# Reading a nanobody interface with acyl carrier protein

The target is an acyl carrier protein from Myxococcota: MSIADQVMQIIAEHLEKDVEELNPDALFVQDMGADSLDLSELVIAFEQTFNIRVPPEHAAQIRSPRSAIEYIEARASGAPGKTA

The starting binder is a nanobody (VHH): QVQLQESGGGLVQAGGSLKLSCTASGLTLYYNINGWFRQIARKKREFVASILGSGLFINYLDSVKGRFIISRDDAKNTLYLQMNSLKPEDTAVYYCAAYRYRGRRRRRIVEDYWGQGTQVTVSS

This is the structural model for those sequences.
């Protein structure tokens, strides 16, 4: 299962969306109705799943499914367990 | 075995300060929501403050906002509550908790762990 597939599944589960209907370019807050707790829980789920740590100053880079995938791929390098 | 242990409670004059601590073992506080709750005599336990992860999510009960500061030392796996400008109505048993939410629309606490509580008494 690719990083992208895993990220999309995590987002769908946490935001209670159908993964097949997720728009990768939709904004979590403006388009999907996520609040600050939703965003924080998503970040935690990514950190645990991919064994990375997302510093608070990087949170602005994670605004949509696509941006989340890009962020995680850059840090996981095809293998979970890297710290950003 | 998960254990949460509070310390730092006591008697303090109105206007004073206290700092509560909660050290966890058997789980990593960072990956869970960490909260402070309080039990005022003969009332149900009420939320006081919470923090998740790196601090992207911090929330306070309106009546303590600006007076209480939640924080965490990840190296010590220890949660803190700095309580300033204390009032007699802050008198309660304070509990630390580590938990998660399930269900986005109707968030319910799951996988929760609680300390035994520490008494804070604020004299007028």
């Amino acid at each position: 299962m690719s990083i992208a597939d895993q990220v999309m599944q995590i987002i769908a589960e946490h935001l209670e969306k159908d993964v097949e209907e997720l728009n990768p370019d939709a904004l979590f807050v403006q388009d999907m109705g996520a609040d600050s707790l939703d965003l924080s829980e998503l970040v935690i789920a990514f950190e645990q799943t991919f064994n990375i740590r997302v510093p608070p100053e990087h949170a602005a880079q994670i605004r949509s499914p696509r941006s989340a995938i890009e962020y995680i791929e850059a840090r996981a390098s095809g293998a979970p367990g890297k710290t950003a | 075995q998960v254990q949460l242990q509070e310390s730092g409670g006591g008697l303090v004059q109105a206007g004073g300060s206290l700092k509560l601590s909660c050290t966890a073992s058997g789980l990593t506080l960072y990956y869970n929501i960490n909260g402070w709750f309080r039990q005022i005599a003969r009332k149900k336990r009420e939320f006081v403050a919470s923090i998740l992860g790196s601090g992207l999510f911090i929330n306070y009960l309106d009546s303590v906002k600006g007076r209480f500061i939640i924080s965490r030392d990840d190296a010590k796996n220890t949660l803190y509550l700095q309580m300033n400008s204390l009032k007699p109505e802050d008198t309660a048993v304070y509990y630390c908790a580590a938990y998660r939410y399930r269900g986005r629309r109707r968030r319910r606490i799951v996988e929760d762990y609680w300390g035994q509580g520490t008494q804070v008494t604020v004299s007028s």

The site runs along the target's helical stretch from Ser36 to Gln48, with neighbouring residues such as Glu16, Asp35 and Arg53. It mixes acidic and hydrophobic side chains, and all three of the binder's CDR loops reach it. Numbering is sequential along each chain, not by an antibody scheme.

All structures and binding effects here are computed, not measured. Each trial mutates the baseline, the best design so far, and is compared with it.

## Trial 1: Positions 52, 56 and 100

Where p.Leu52Trp/p.Leu56Gln/p.Arg100Lys is made, the binder's predicted affinity drops sharply. In the baseline, CDR2's Leu52 lies against target Ser40, Glu41 and Ile44, and its Leu56 against target Ala59. CDR3's Arg100 hydrogen-bonds to target Gln48. The variant has no reliable pose. Tryptophan may crowd the helix, but the three effects cannot be separated.

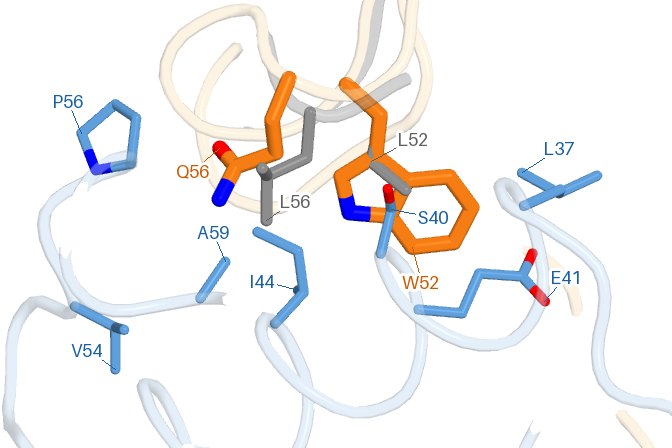
p.Leu52Trp/p.Leu56Gln, overlaid on the earlier pose near target Ser40, Ile44 and Ala59, with old side chains gray, new ones orange and target residues blue. Dashes in these pictures mark polar contacts in a single prediction; only those that persist from model to model count as bonds in the text.

## Trial 2: Positions 52, 104 and 112

The predicted verdict on p.Leu52Val/p.Arg104Phe/p.Asp112Glu is greatly improved binding. In CDR3, Arg104 forms a salt bridge with target Asp38 and hydrogen bonds with Glu16 and Gly33. Its replacement, phenylalanine, nestles among target His14, Leu15, Phe28, Met32, Gly33, Ala34, Asp38 and Leu42, a partly hydrophobic pocket that plausibly suits a ring.

Binder Val52 keeps target Ser40 and Ile44 but releases Glu41, while binder Leu56 shifts from target Ala59 to Pro56. Neither side chain at binder position 112 makes a lasting contact. No single mutation can take the credit, and all three enter the baseline.

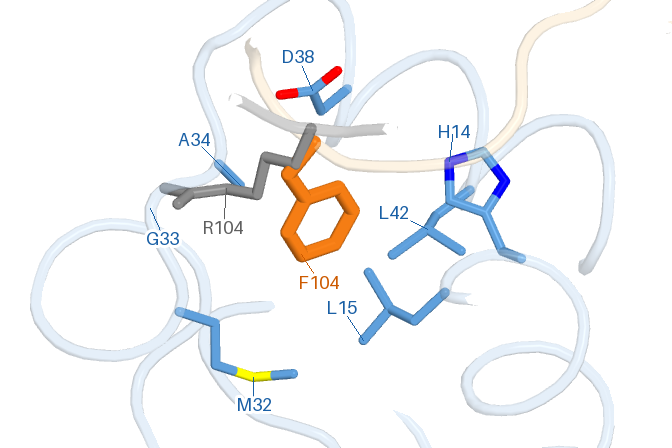
p.Arg104Phe among target His14, Leu15, Met32, Asp38 and Leu42, with the old binder overlaid on the new pose.

## Trial 3: Positions 101, 105 and 107

Adding p.Tyr101Arg/p.Arg105Leu/p.Arg107Leu to the binder should make binding weaker. All three lie in CDR3. Arg101 retains tyrosine's contact with target Leu37 and its backbone hydrogen bond to Glu41, but not its packing there. Binder Leu105 only grazes the target, losing a backbone hydrogen bond to Asp38. Binder Leu107 gives up arginine's salt bridges to target Asp35 and Asp38. Removing charge beside these acids probably contributes, and the baseline stands.

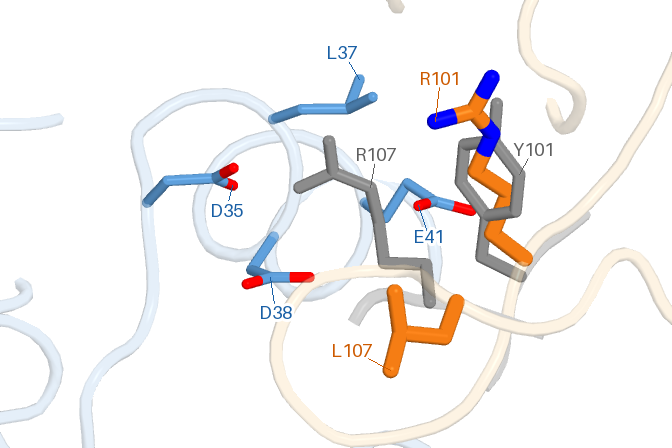
p.Tyr101Arg/p.Arg107Leu beside target Asp35, Leu37, Asp38 and Glu41.

## Trial 4: Position 104

When you put p.Phe104Leu into the binder, predicted affinity for the target roughly holds. Of the ring's pocket contacts, leucine keeps only target Gly33 and Ala34, and binder Arg107 loses its salt bridges. In exchange, binder Arg105 hydrogen-bonds to the backbone of target Gly33, and binder Arg106 meets target Leu37. The loop may be compensating, so the ring appears dispensable here. With no gain, Phe104 stays.

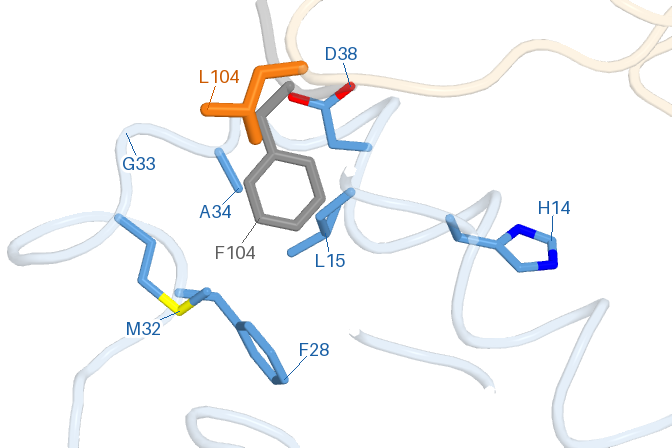
p.Phe104Leu near target His14, Leu15, Met32, Gly33 and Ala34.

## Trial 5: Position 33

Where p.Ile33Val is made, modelled affinity climbs. In CDR1, isoleucine rests on target Leu37 and Glu41, whereas valine, one carbon smaller, just brushes Glu41. The contacts alone do not explain the gain, though a smaller side chain may let the neighbouring loops settle. Val33 joins the baseline.

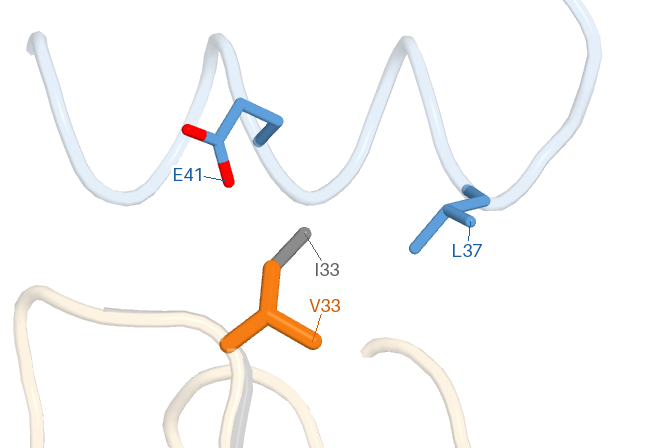
p.Ile33Val opposite target Leu37 and Glu41.

## Trial 6: Positions 32, 52 and 57

The computed verdict on p.Asn32Phe/p.Val52Leu/p.Phe57Gly is greatly reduced binding. Binder Phe32 loses asparagine's faint contact with target Ile44, while binder Leu52 adds contacts with target Leu37 and Glu41. Glycine at CDR2 position 57 removes the ring covering target Ser36 and Leu37. Binder Leu56 also loses target Val43 and its backbone hydrogen bond to Ser40. The missing ring is a plausible cause, though not isolated. None is kept.

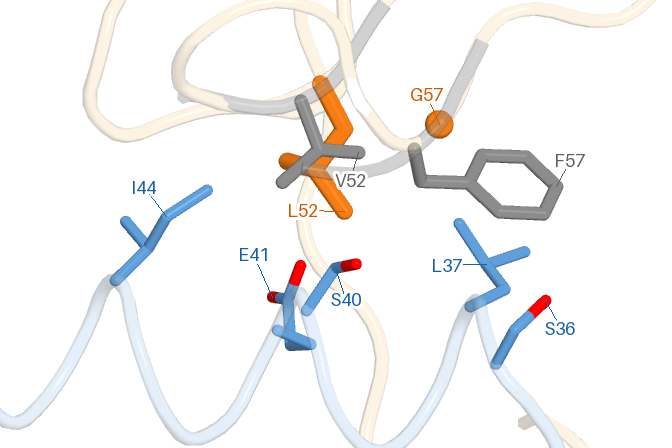
p.Val52Leu/p.Phe57Gly along target Ser36, Leu37, Ser40, Glu41 and Ile44.

## Trial 7: Position 103

Adding p.Gly103Arg to the binder should make binding much weaker. Gly103 in CDR3 forms a backbone-to-backbone hydrogen bond with target His14, and with arginine no dependable pose emerges. Glycine allows a close approach and unusual backbone angles, either of which may matter here. It stays in the baseline.

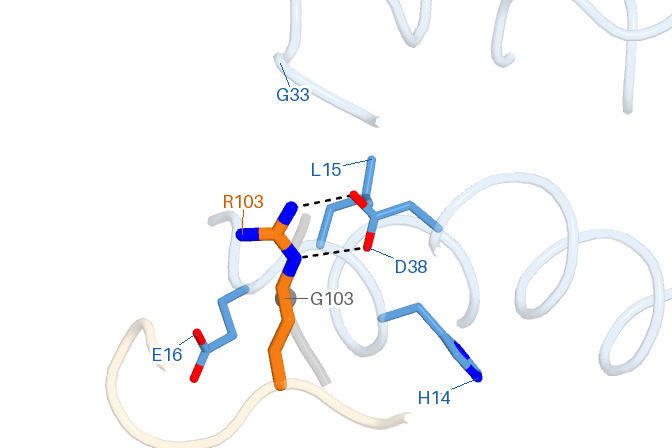
p.Gly103Arg near target His14, Leu15, Glu16 and Asp38.

## Trial 8: Positions 31, 56 and 101

When you put p.Tyr31Gln/p.Leu56Thr/p.Tyr101Arg into the binder, predicted affinity falls steeply. In the baseline, CDR1's Tyr31 lies on target Glu47 and Gln48, and binder Leu56 on target Val43 and Pro56. Binder Tyr101 packs against target His14, Leu37 and Glu41 and hydrogen-bonds to the backbone of Leu37 and Asp38. The variant cannot be placed confidently and is dropped. Losing two rings and a leucine probably removes too much packing surface.

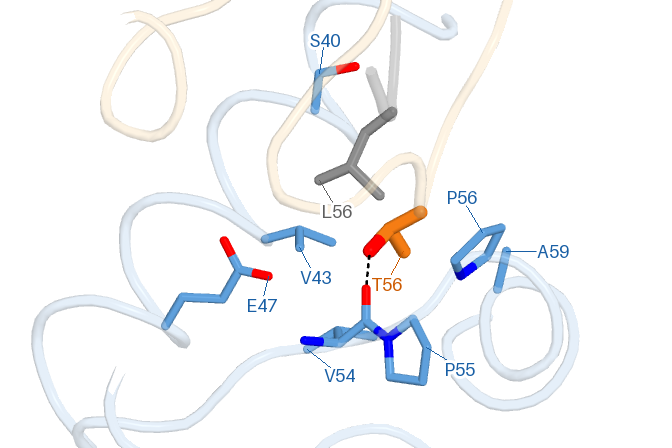
p.Leu56Thr near target Ser40, Val43 and Pro56.

## Trial 9: Positions 31, 52 and 103

Where p.Tyr31Thr/p.Val52Ser/p.Gly103Asp is made, expected affinity plunges. With no trustworthy pose, we reason from the baseline. Threonine offers target Glu47 and Gln48 less surface than tyrosine, and serine is a poorer partner than valine for target Ile44. Aspartate replaces the glycine beside target His14 and brings negative charge toward an acidic surface. Any of these could hurt, and none is kept.

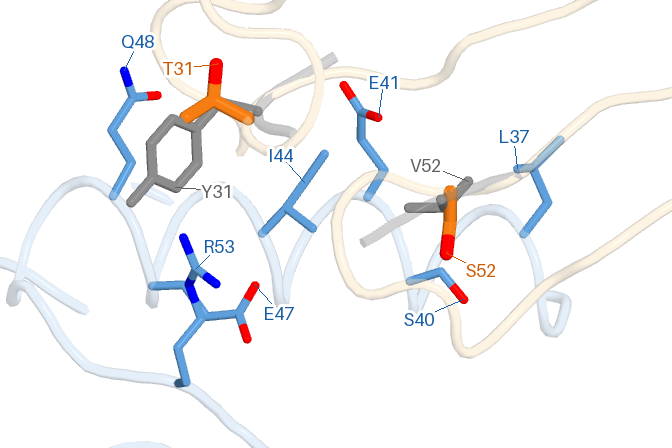
p.Val52Ser/p.Tyr31Thr, overlaid on the earlier pose near target Ser40, Ile44, Glu47 and Gln48.

## Trial 10: Position 30

The predicted verdict on p.Tyr30Val is much poorer binding. CDR1's Tyr30 hydrogen-bonds to target Glu47 and packs against Glu47 and Arg53. Valine merely skims target Ile44, and binder Leu56 loses its hydrogen bond to target Ser40. Tyrosine's reach and hydrogen bonding both plausibly suit this charged patch, and it stays.

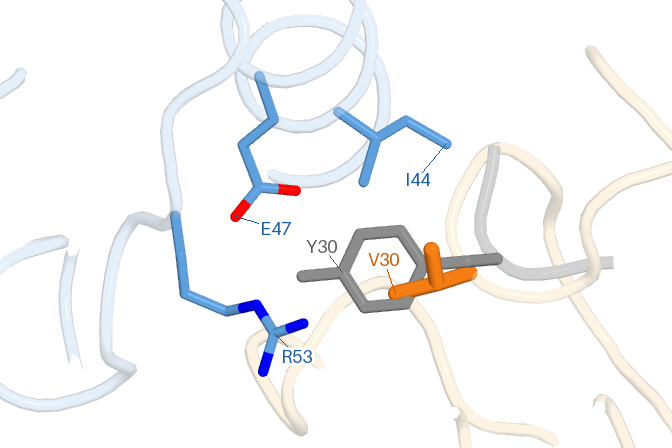
p.Tyr30Val beside target Ile44, Glu47 and Arg53.

## Trial 11: Position 54

Adding p.Ser54Trp to the binder should make binding far weaker. In CDR2, serine lightly contacts target Val54 and Pro56. Tryptophan packs against both and Ala59, and hydrogen-bonds to the Val54 backbone. Binder Arg106 also gains bonds to target Leu15 and Glu16. However, binder Leu56 and Tyr101 lose hydrogen bonds to target Ser40 and Leu37, respectively. The bulky ring may force a poorer overall fit despite its new contacts. Ser54 remains.

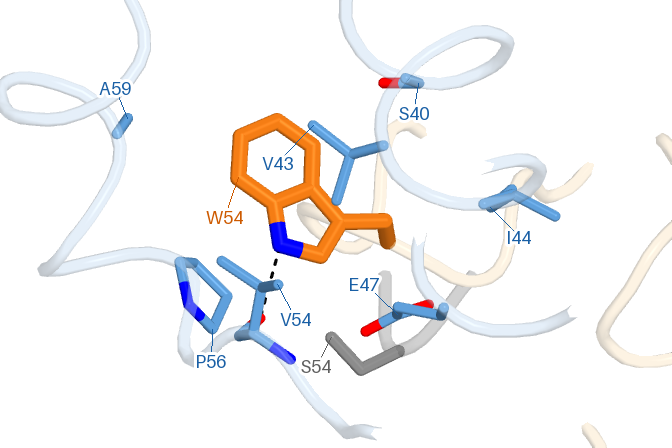
p.Ser54Trp near target Val54, Pro56 and Ala59, with the old binder overlaid on the new pose.

## Trial 12: Position 31

When you put p.Tyr31Phe into the binder, modelled affinity is about the same. Phenylalanine keeps the packing against target Glu47 and Gln48 and adds Arg53, suggesting that the hydroxyl is dispensable. Binder Leu56 and Tyr101 lose the same contacts as in trial 11, so those losses alone need not be costly. The baseline keeps Tyr31.

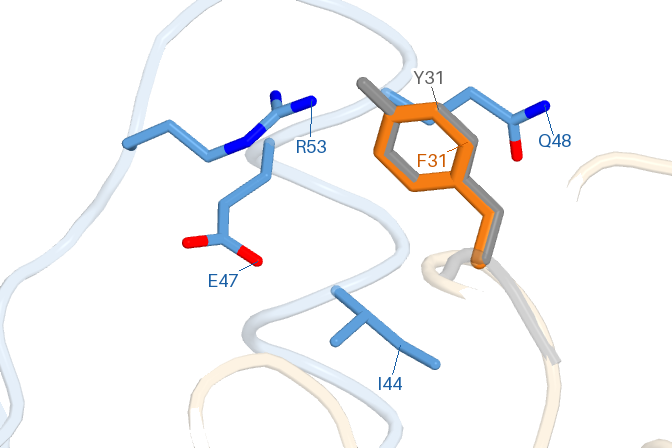
p.Tyr31Phe beside target Glu47, Gln48 and Arg53.

## Trial 13: Positions 31, 32 and 105

Where p.Tyr31Asp/p.Asn32Gly/p.Arg105Leu is made, computed affinity falls a long way. The variant has no reliable pose and is discarded. Aspartate replaces the ring beside target Glu47 and may be repelled, while glycine may loosen CDR1. Leucine cannot reproduce the side-chain hydrogen bond from binder Arg105 to the backbone of target Gly33. Their separate contributions are unknown.

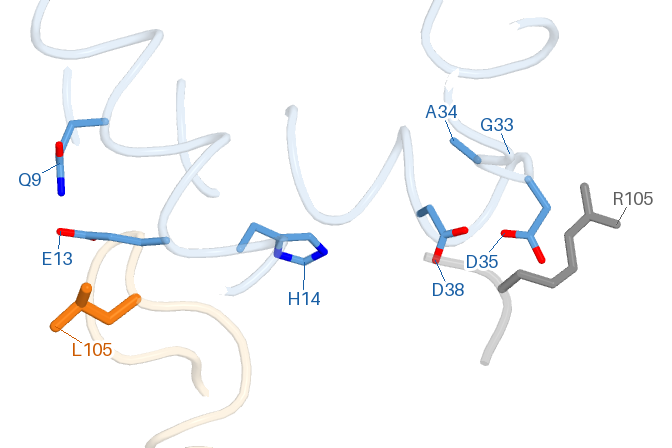
p.Arg105Leu, overlaid on the earlier pose near target Gly33, Asp35 and Asp38.

## Trial 14: Position 57

The expected verdict on p.Phe57Leu is reduced binding. Leucine meets the same target residues, Ser36 and Leu37, and the losses at binder Leu56 and Tyr101 match those tolerated in trial 12. The contacts therefore leave the decline unexplained, although a flat ring may cover this surface better. Phe57 is retained.

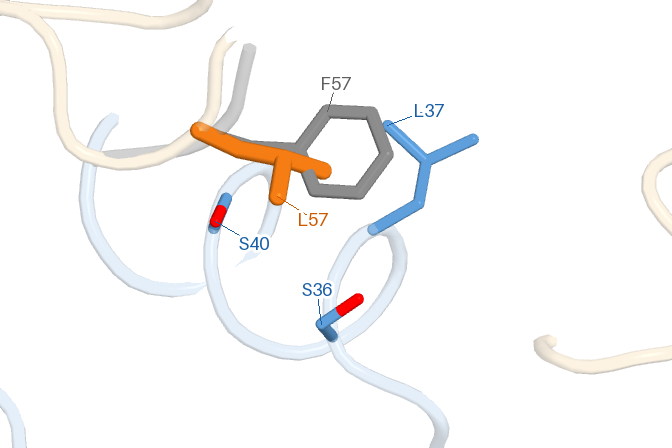
p.Phe57Leu against target Ser36, Leu37 and Ser40.

## Trial 15: Positions 31 and 104

Adding p.Tyr31Asn/p.Phe104Leu to the binder should weaken binding greatly. Neither new side chain holds a contact, leaving target Glu47 and Gln48 without their ring and vacating the pocket around Leu15. Binder Tyr101 loses its backbone partners too. Since Leu104 is tolerated in trial 4, suspicion falls on Asn31, but the baseline has since changed and the mutations may interact. Neither is kept.

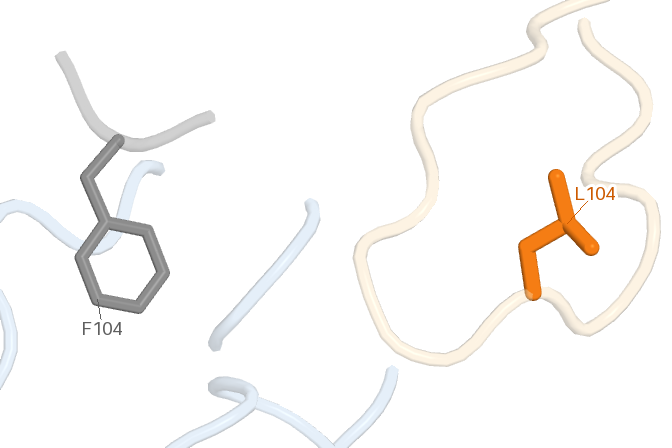
p.Phe104Leu, with the old binder overlaid on the new pose and no target residue close enough to draw.

## Trial 16: Positions 32 and 105

When you put p.Asn32Tyr/p.Arg105Met into the binder, predicted affinity rises. Tyr32, like asparagine, only grazes target Ile44. Met105 gives up arginine's hydrogen bond to target Gly33, keeps the backbone bond to Asp38 and lays its flexible side chain against Asp35. Elsewhere, binder Arg102 gains a salt bridge with target Glu13 and binder Val33 settles on target Glu41, while binder Tyr101 loses some contacts. The benefit may be indirect and belongs to the pair, which enters the baseline.

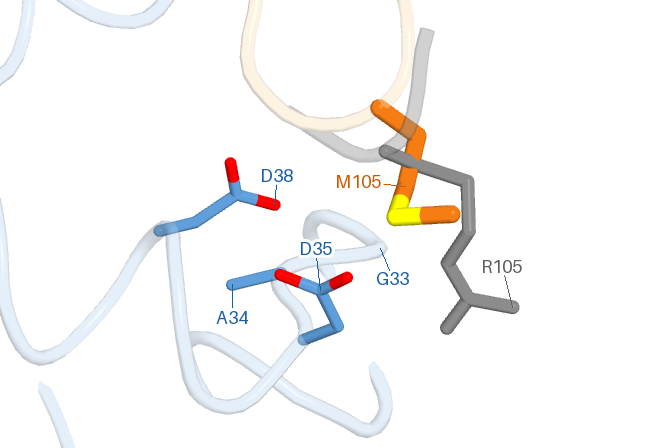
p.Arg105Met beside target Gly33, Ala34, Asp35 and Asp38.

## Trial 17: Positions 30, 57 and 103

Where p.Tyr30Gln/p.Phe57Tyr/p.Gly103Ala is made, predicted affinity declines sharply. No convincing pose is found, and the baseline stands. The mutations remove the ring at target Glu47 and Arg53, add a hydroxyl near target Ser36 and Leu37, and add a methyl group beside target His14. Each position has already proved sensitive alone, so none can be singled out.

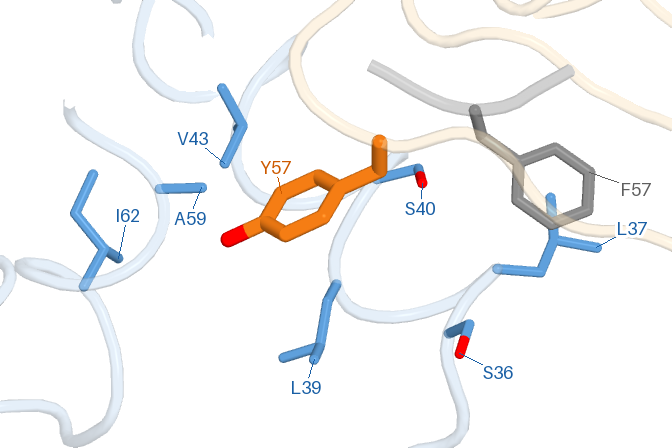
p.Phe57Tyr near target Ser36, Leu37, Leu39 and Ser40.

## What the target wants from a binder

The best design comes from trial 16 and carries p.Asn32Tyr/p.Ile33Val/p.Leu52Val/p.Arg104Phe/p.Arg105Met/p.Asp112Glu. It has a confidently modelled interface and is predicted to bind far better than the start.

Its sequence is: QVQLQESGGGLVQAGGSLKLSCTASGLTLYYYVNGWFRQIARKKREFVASIVGSGLFINYLDSVKGRFIISRDDAKNTLYLQMNSLKPEDTAVYYCAAYRYRGFMRRRIVEEYWGQGTQVTVSS

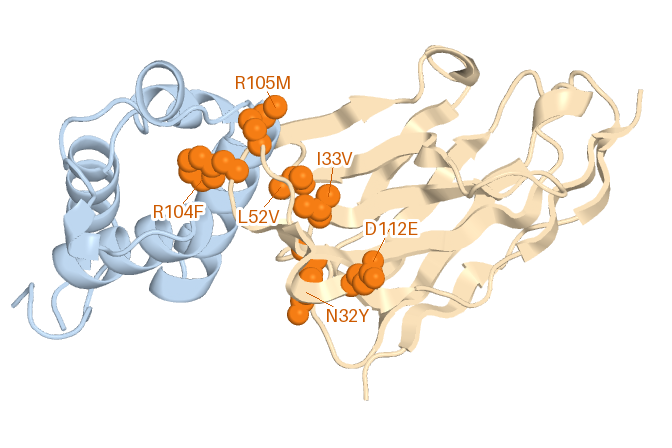
The final complex, with the target pale blue, the binder pale orange and side chains that differ from the start as orange spheres.

Along the target's helix, the predictions favor aromatic rings. Binder Tyr30 suits target Glu47 and Arg53, tyrosine or phenylalanine at binder position 31 suits Glu47 and Gln48, and binder Phe57 suits Ser36 and Leu37. Between them, they favor compact side chains at binder Val33 and Ser54. Binder Val52 on target Ile44 and Leu56 on target Val43 and Pro56 supply hydrophobic packing, though neither is tested alone.

In CDR3, they favor glycine at 103 against target His14 and a hydrophobic residue at 104, where phenylalanine fills the pocket by target Leu15, Met32 and Leu42. The best design also keeps Tyr101 on target Leu37 and Glu41, and pairs Met105 with Tyr32. Its arginines at 102, 106, 107 and 108 complement target Glu13, Glu16, Asp35 and Asp38, although their individual worth is untested.

The predictions argue against replacing binder Gly103, putting tryptophan at 54, or removing the rings at 30, 31 and 57. They also warn against chasing contacts, since a smaller side chain can improve predicted binding while a larger one touches more and fares worse.